Researcher: Which surface of the bacterial chemotaxis protein CheW does this 90-residue minibinder cover?

Target: MSKYTVFTIAGEEFGIELGRVVEVMRPQKATPLPKVPYFVDGVINLRGTIIPVMDLRKRLNVKPSSRKERIIVTKMHGEKMGILVDSVTEIIDIDDSQIAPSPSIFKGLKPEYMSGIGKVKKRLIVILSLDNLLTSEEMIMLDERKEELSPEDLS

Starting binder: LTVRFFFRKDGTAVVYKSELLALVARLRKIGLNDEAAIVQRFANLGDGEVVLTSRQADTLFLILLKGAEEDKDPNVRWHFRFFGGDPEDQ

This is the structural model for those sequences.
């Protein structure tokens, strides 16, 4: 039994294990970075730490569908990474017996983006595999670009 | 406005009474009086640090989401922070 933060993208429910979540916050305008993947909006300054922000709608090739957007700051590849989502709706407990293996493709998502499918009553919640949303090379590129900035320059 | 949740492996959470009381004041100011009463009851469960059951932590999170959604003051920032373990281990 583990807690999951539940959020939505294009009306579909997704889950992240709470141990990977650092913070949930209202959207903050990101400072753009040059030469980063198109789904990275830029960086934000969170209490003196520069954190890159990925728009998960762009990463998954879907259109934004809510004005209740949130940034979920996560632990990804041992670093903090913000993901911008359509909404955050709850924290729930999901037992391991309620998690099925992901199919080869589910709702257009590649199996590497899913660590499983949570079956909660009549809801199907896609459990994200966070570390597979970025390659190690992409994470290194983001670290290099953000190291060129000072928190003072972003405040 | 920040509320820190220190989640234990069994899903219970430790929160700071002072942060719950600040939340109560803000909820009342924006007209969420029923929610404020619930959070006040949570704050009364302890001194300094409050231990919430798993269900109480879920409820507190929902109240924070509602408050953040309904608070129209752009200068008030709502931050819900999550930690594993106890506050002294941070």
């Amino acid at each position: 039994m583990s807690k999951y933060t539940v959020f939505t993208i294009a009306g579909e429910e997704f889950g992240i294990e709470l141990g990977r979540v650092v913070e949930v916050m209202r959207p903050q305008k990101a400072t753009p970075l040059p030469k980063v993947p198109y789904f990275v909006d830029g960086v934000i300054n969170l209490r003196g730490t520069i954190i890159p922000v990925m728009d998960l709608r762009k990463r998954l090739n879907v259109k934004p569908s809510s004005r209740k957007e949130r940034i979920i700051v996560t632990k990804m590849h041992g670093e903090k990474m913000g993901i911008l989502v359509d909404s955050v709706t709850e924290i729930i407990d999901i037992d391991d017996s309620q998690i099925a293996p992901s199919p080869s493709i589910f709702k257009g998502l590649k199996p590497e983006y899913m660590s499983g499918i949570g079956k909660v009553k009549k809801r199907l919640i896609v459990i994200l595999s966070l570390d597979n949303l970025l390659t190690s090379e992409e994470m290194i590129m983001l670290d290099e670009r953000k190291e060129e900035l000072s928190p003072e320059d972003l405040s | 406005l920040t509320v820190r949740f220190f989640f234990r492996k069994d899903g219970t959470a430790v929160v700071y009474k002072s942060e719950l009381l600040a939340l109560v004041a803000r909820l009342r100011k924006i007209g969420l009086n029923d929610e404020a009463a619930i959070v006040q009851r949570f704050a009364n469960l302890g001194d300094g640090e409050v231990v919430l059951t798993s269900r109480q932590a879920d409820t507190l999170f929902l109240i924070l989401l509602k408050g953040a959604e309904e608070d129209k003051d752009p200068n008030v920032r709502w931050h819900f922070r999550f930690f594993g373990g106890d506050p002294e281990d941070q």

Modeller: It covers a patch of strands and loops where hydrophobic side chains lie among charged ones. The binder lays its third helix on that patch and pairs its fourth strand with a target strand. All structures and binding outcomes here are computed predictions, with nothing measured experimentally.

Researcher: The first round is D71Q/R81N. In a binder loop, Asp71 has a backbone hydrogen bond with target Arg26, while Arg81, on the fourth strand, lies against target Glu23 and Arg47. What happens?

Modeller: The pair is predicted to be very damaging, leaving no reliable binding pose. Asparagine may be too short to replace arginine beside target Glu23, but neither edit is tested alone.

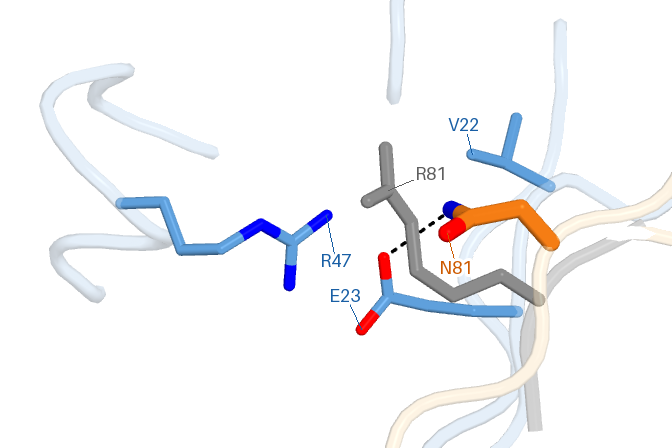
R81N near target Val22, Glu23 and Arg47, with the old side chain gray, the new one orange and target residues blue. Here and below, any dashes link polar atoms that lie close in one sampled model; the text counts only contacts that most of the models share.

Researcher: What about L62P, where the binder's helical Leu62 rests on target Glu90?

Modeller: It is far inferior by the score, and its placement is uncertain. Proline lacks the backbone hydrogen a helix needs, so it probably distorts this one.

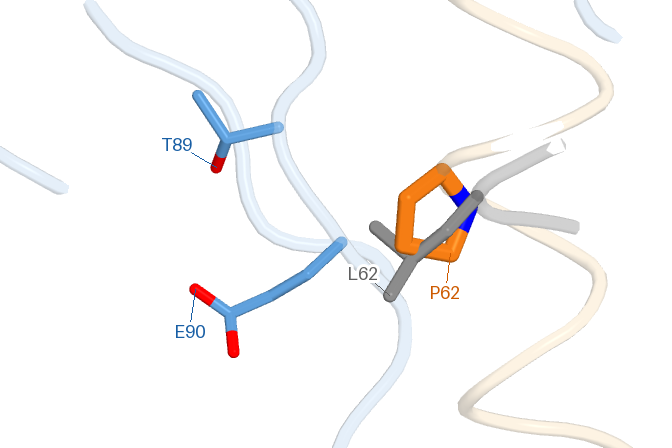
L62P beside target Thr89 and Glu90.

Researcher: L65Q/R81Y changes binder Arg81 again, plus helical Leu65, which covers target Val88 and Thr89. How does it fare?

Modeller: A much weaker binder is expected, with no dependable pose. Polar glutamine may suit that hydrophobic contact poorly, though the tyrosine could also be responsible.

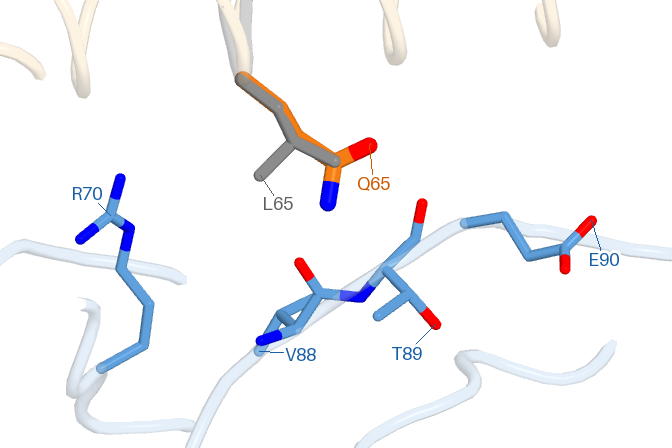
L65Q overlaid on the earlier pose, near target Arg70, Val88, Thr89 and Glu90.

Researcher: And F7W/F80D? On the binder's first strand, Phe7 touches target Lys3 and Leu18. On its fourth, Phe80 touches target Val24 and pairs with its backbone.

Modeller: By the score, this is far inferior, and no pose is trustworthy. Tryptophan's bulk or a charge beside the target valine could be the cause.

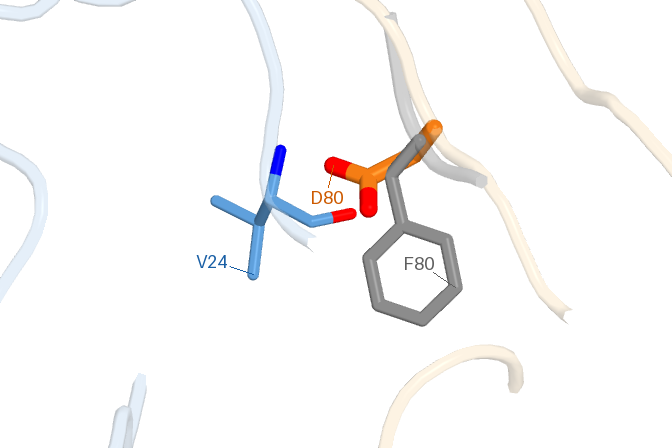
F80D overlaid on the earlier pose, beside target Val24.

Researcher: What if that aspartate comes in D71E/F80D, which also lengthens the loop residue bonded to target Arg26?

Modeller: Severe damage is again predicted, with the interface unresolved. Suspicion falls on the shared F80D, since aspartate generally suits strands poorly, but it is never isolated.

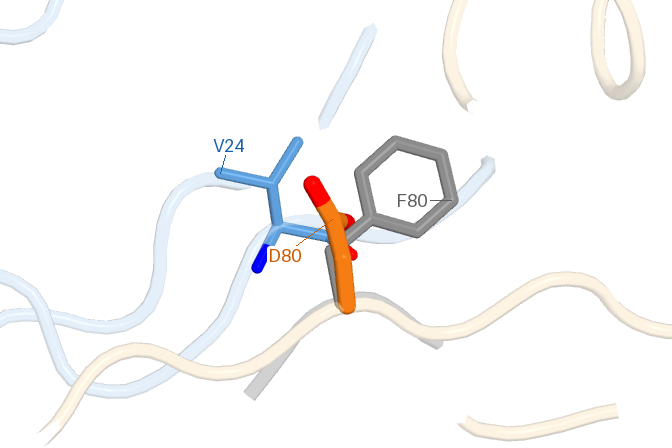
F80D from this variant, overlaid on the earlier pose beside target Val24.

Researcher: Next is E69F/F82V. The binder's helical Glu69 forms a salt bridge with target Lys68. Its strand residue Phe82 nestles among target Leu18, Val21, Val22, Glu23, Val24 and Ile91.

Modeller: This is expected to be a far weaker binder, and it cannot be placed reliably. Phenylalanine cannot form the salt bridge, and valine probably underfills the hydrophobic site. Either might suffice.

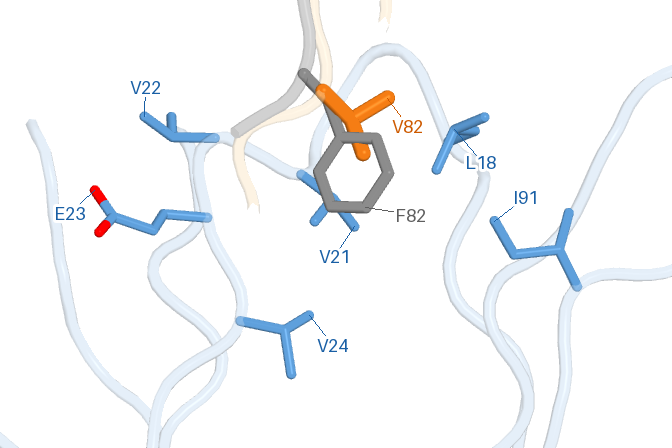
F82V overlaid on the earlier pose, among target Leu18, Val21, Val22, Glu23, Val24 and Ile91.

Researcher: How does E69R do alone, replacing the partner of target Lys68?

Modeller: It is predicted to be highly damaging, with no convincing pose. The likely reason is repulsion from target Lys68 and nearby Arg70.

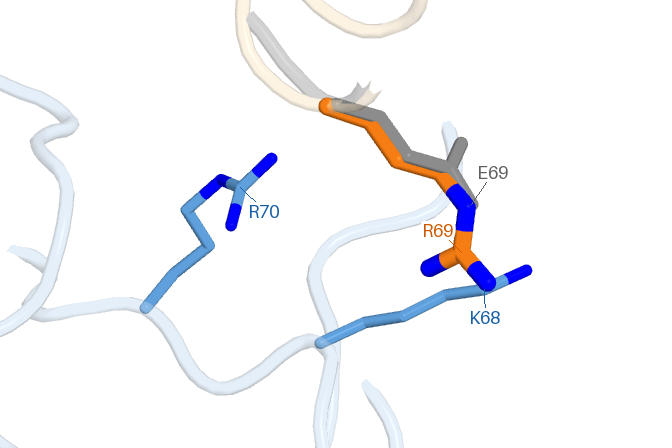
E69R overlaid on the earlier pose, near target Lys68 and Arg70.

Researcher: And E69K/R81H, changing that glutamate and the arginine beside target Glu23 and Arg47?

Modeller: That variant is far inferior by the score, and its contacts are uncertain. Repulsion of the lysine would fit the previous round, although histidine may contribute.

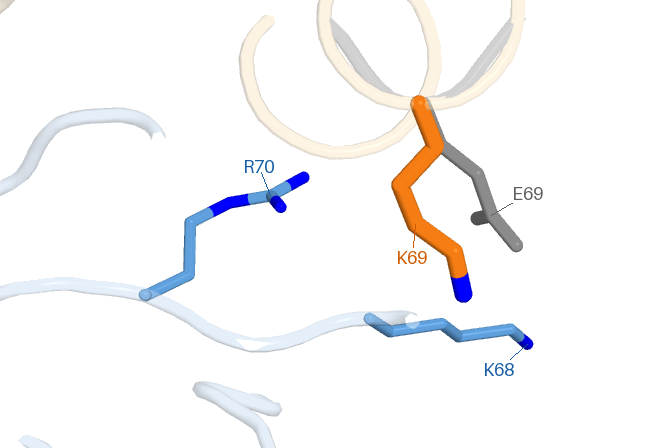
E69K overlaid on the earlier pose, near target Lys68 and Arg70.

Researcher: F7D replaces the binder ring lying on target Lys3 and Leu18. What follows?

Modeller: Much weaker binding is expected, without a settled pose. Aspartate could attract the lysine, but presumably cannot replace the ring's hydrophobic packing. The starting design remains the running best.

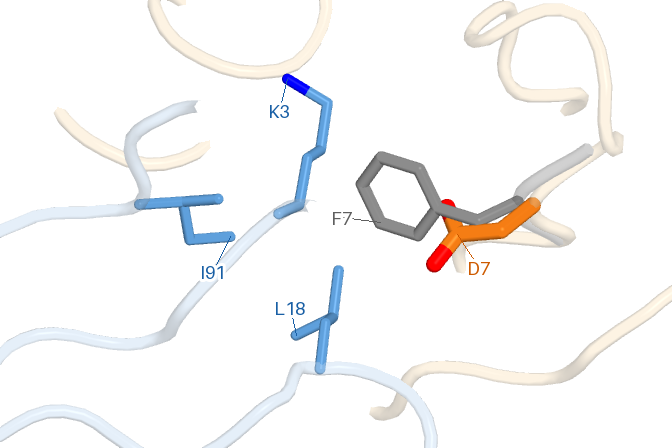
F7D overlaid on the earlier pose, near target Lys3, Leu18 and Ile91.

Researcher: What about L62K/G84Q? Binder Leu62 touches target Glu90, while Gly84, on the binder's fourth strand, has no consistent contact.

Modeller: The pair is far superior by the score and becomes the running best. Binder Lys62 forms a salt bridge with target Glu90, and Gln84 reaches target Gly19. Target Ile91 now meets binder Phe7 and Asp58 instead of Phe82. Charge pairing and added packing may both help, but their shares are unknown.

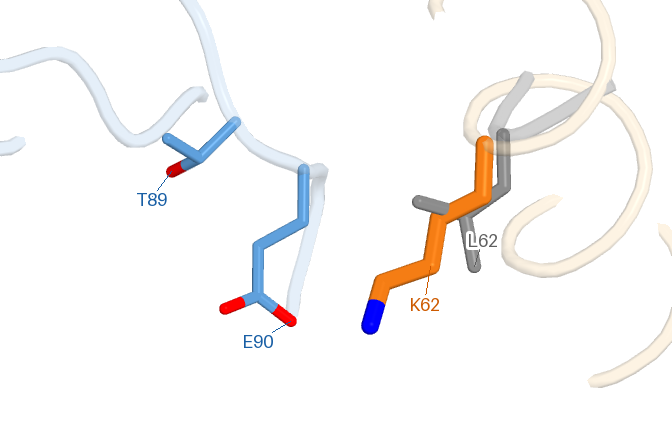
L62K beside target Thr89 and Glu90.

Researcher: On that background comes D58N. The binder's helical Asp58 makes a salt bridge with target Lys3, touches Ile91 and sits near the like-charged Asp93.

Modeller: It is predicted to be tolerated, with essentially no change, and is not kept. Asparagine still touches target Ile91 and hydrogen-bonds to its backbone. Losing both an attraction and a repulsion may roughly balance.

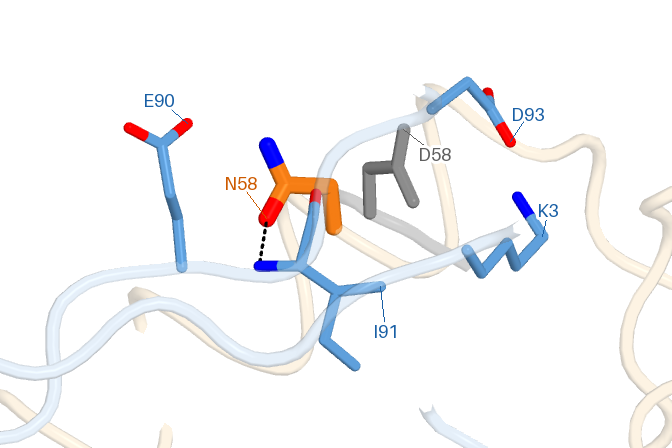
D58N among target Lys3, Glu90, Ile91 and Asp93.

Researcher: And F61V/Q84Y? The binder's helical Phe61 spans target Val88, Glu90 and Ile91, and its Gln84 touches target Gly19.

Modeller: A weaker binder is expected, so both edits are dropped. Tyrosine contacts target Leu18 and Gly19 and hydrogen-bonds to their backbones, but valine retains only target Ile91. The lost ring packing may outweigh the new bonds.

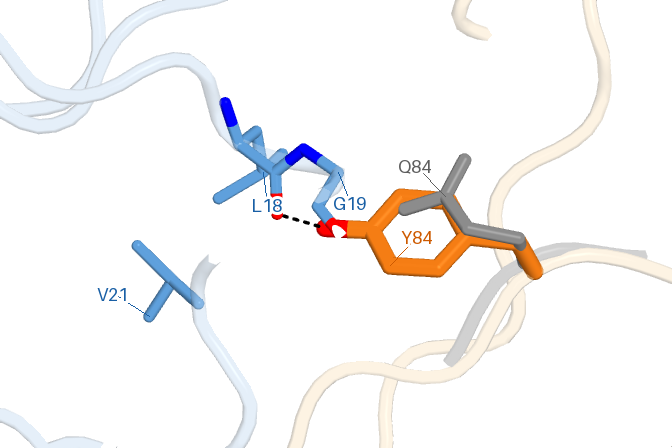
Q84Y beside target Leu18, Gly19 and Val21.

Researcher: F80Y adds a hydroxyl to the binder ring on target Val24. Does it matter?

Modeller: The variant is far inferior to the running best by the score. Tyrosine keeps the packing and backbone bond, so local contacts don't explain this. Elsewhere, binder Asp58 loses its salt bridge to target Lys3, and binder Phe7 leaves target Ile91, suggesting a wider shift.

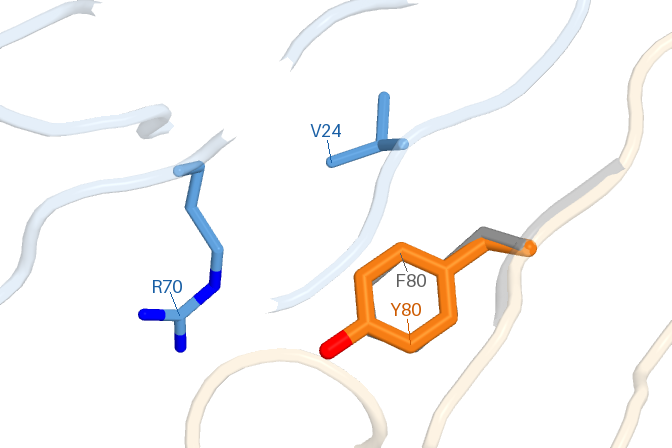
F80Y near target Val24 and Arg70.

Researcher: What of L65V, shortening the helix residue over target Val88 and Thr89?

Modeller: Predicted binding is about the same, and the running best stands. Valine touches only target Thr89, so the contact with Val88 seems dispensable at this position.

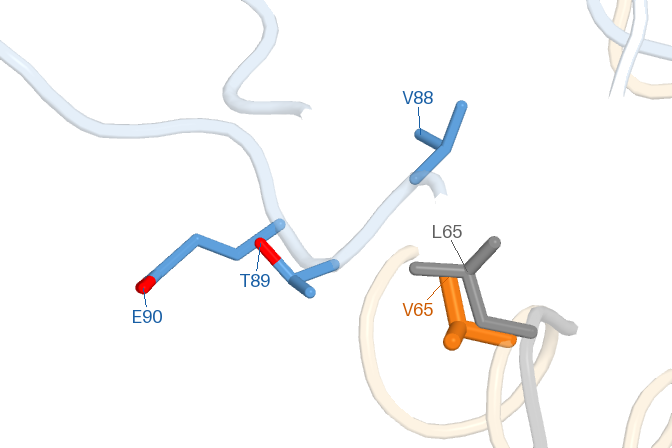
L65V near target Val88, Thr89 and Glu90.

Researcher: How about A57F? The binder's helical Ala57 only grazes target Ile91.

Modeller: It is predicted to be tolerated without benefit, so alanine stays. The ring lies against target Lys3 and Ile91, but binder Phe7 and Asp58 lose that isoleucine. It may simply exchange one contact for another.

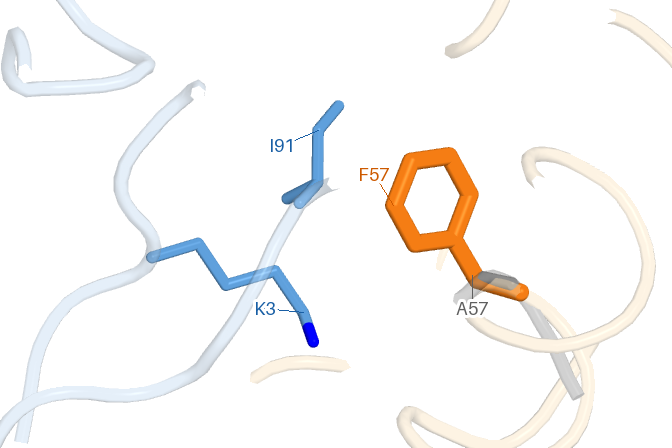
A57F beside target Lys3 and Ile91.

Researcher: E69D shortens the binder acid paired with target Lys68. What is the result?

Modeller: This edit is predicted to be advantageous and joins the running best. Aspartate still touches target Lys68, but forms its salt bridge with target Arg70. Meanwhile, binder Asp58 trades its bridge to target Lys3 for a bond to the backbone of target Ile91. The shorter acid may fit the basic patch better, while keeping the charge that arginine and lysine reverse.

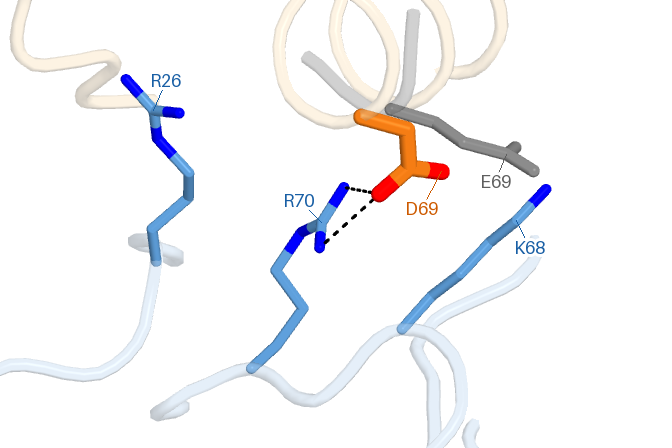
E69D near target Arg26, Lys68 and Arg70.

Researcher: And F80T, replacing the binder ring against target Val24?

Modeller: It is expected to give a stronger binder and is carried forward. Threonine keeps the backbone bond to target Val24 but loses the packing, so contacts don't explain the gain. A small, neutral, strand-favoring residue may fit where charged aspartate or bulkier tyrosine does not.

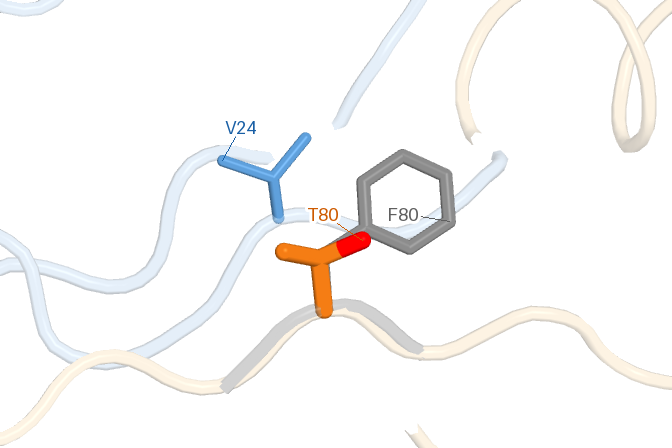
F80T beside target Val24.

Researcher: Which design is best overall?

Modeller: The one carrying L62K/E69D/F80T/G84Q, which is far superior to the start by the score: LTVRFFFRKDGTAVVYKSELLALVARLRKIGLNDEAAIVQRFANLGDGEVVLTSRQADTLFKILLKGADEDKDPNVRWHTRFFQGDPEDQ

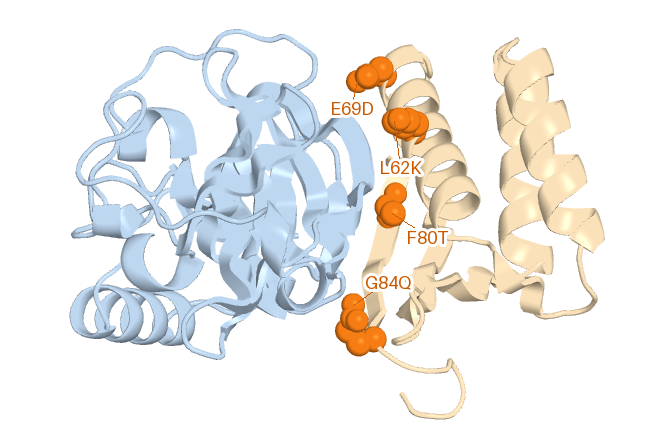
The final complex, with the target pale blue, the binder pale orange and side chains differing from the start as orange spheres.

Researcher: So what does CheW want from a binder?

Modeller: The predictions favor a paired strand and an intact helix, with aromatic packing bordered by complementary charges. Binder positions 80 and 82 bond to the backbones of target Val24 and Val22, with threonine preferred at 80. Binder Phe7, Phe61 and Phe82 cover the hydrophobic surface around target Leu18, Val24 and Ile91, while binder position 65 accepts leucine or valine.

At the edges, they favor an acid at binder position 69, preferably aspartate, facing target Lys68 and Arg70. Binder Lys62 and Gln84 are favored together, although in the final model the lysine touches target Glu90 without a salt bridge. Binder Arg81 pairs with target Glu23 and seems worth keeping.

They argue against proline at binder position 62, positive charge at 69, aspartate at 7 and tyrosine at 80. Aspartate at 80, valine at 61 or 82 and replacements at 81 also look unfavorable, though that evidence comes only from paired edits.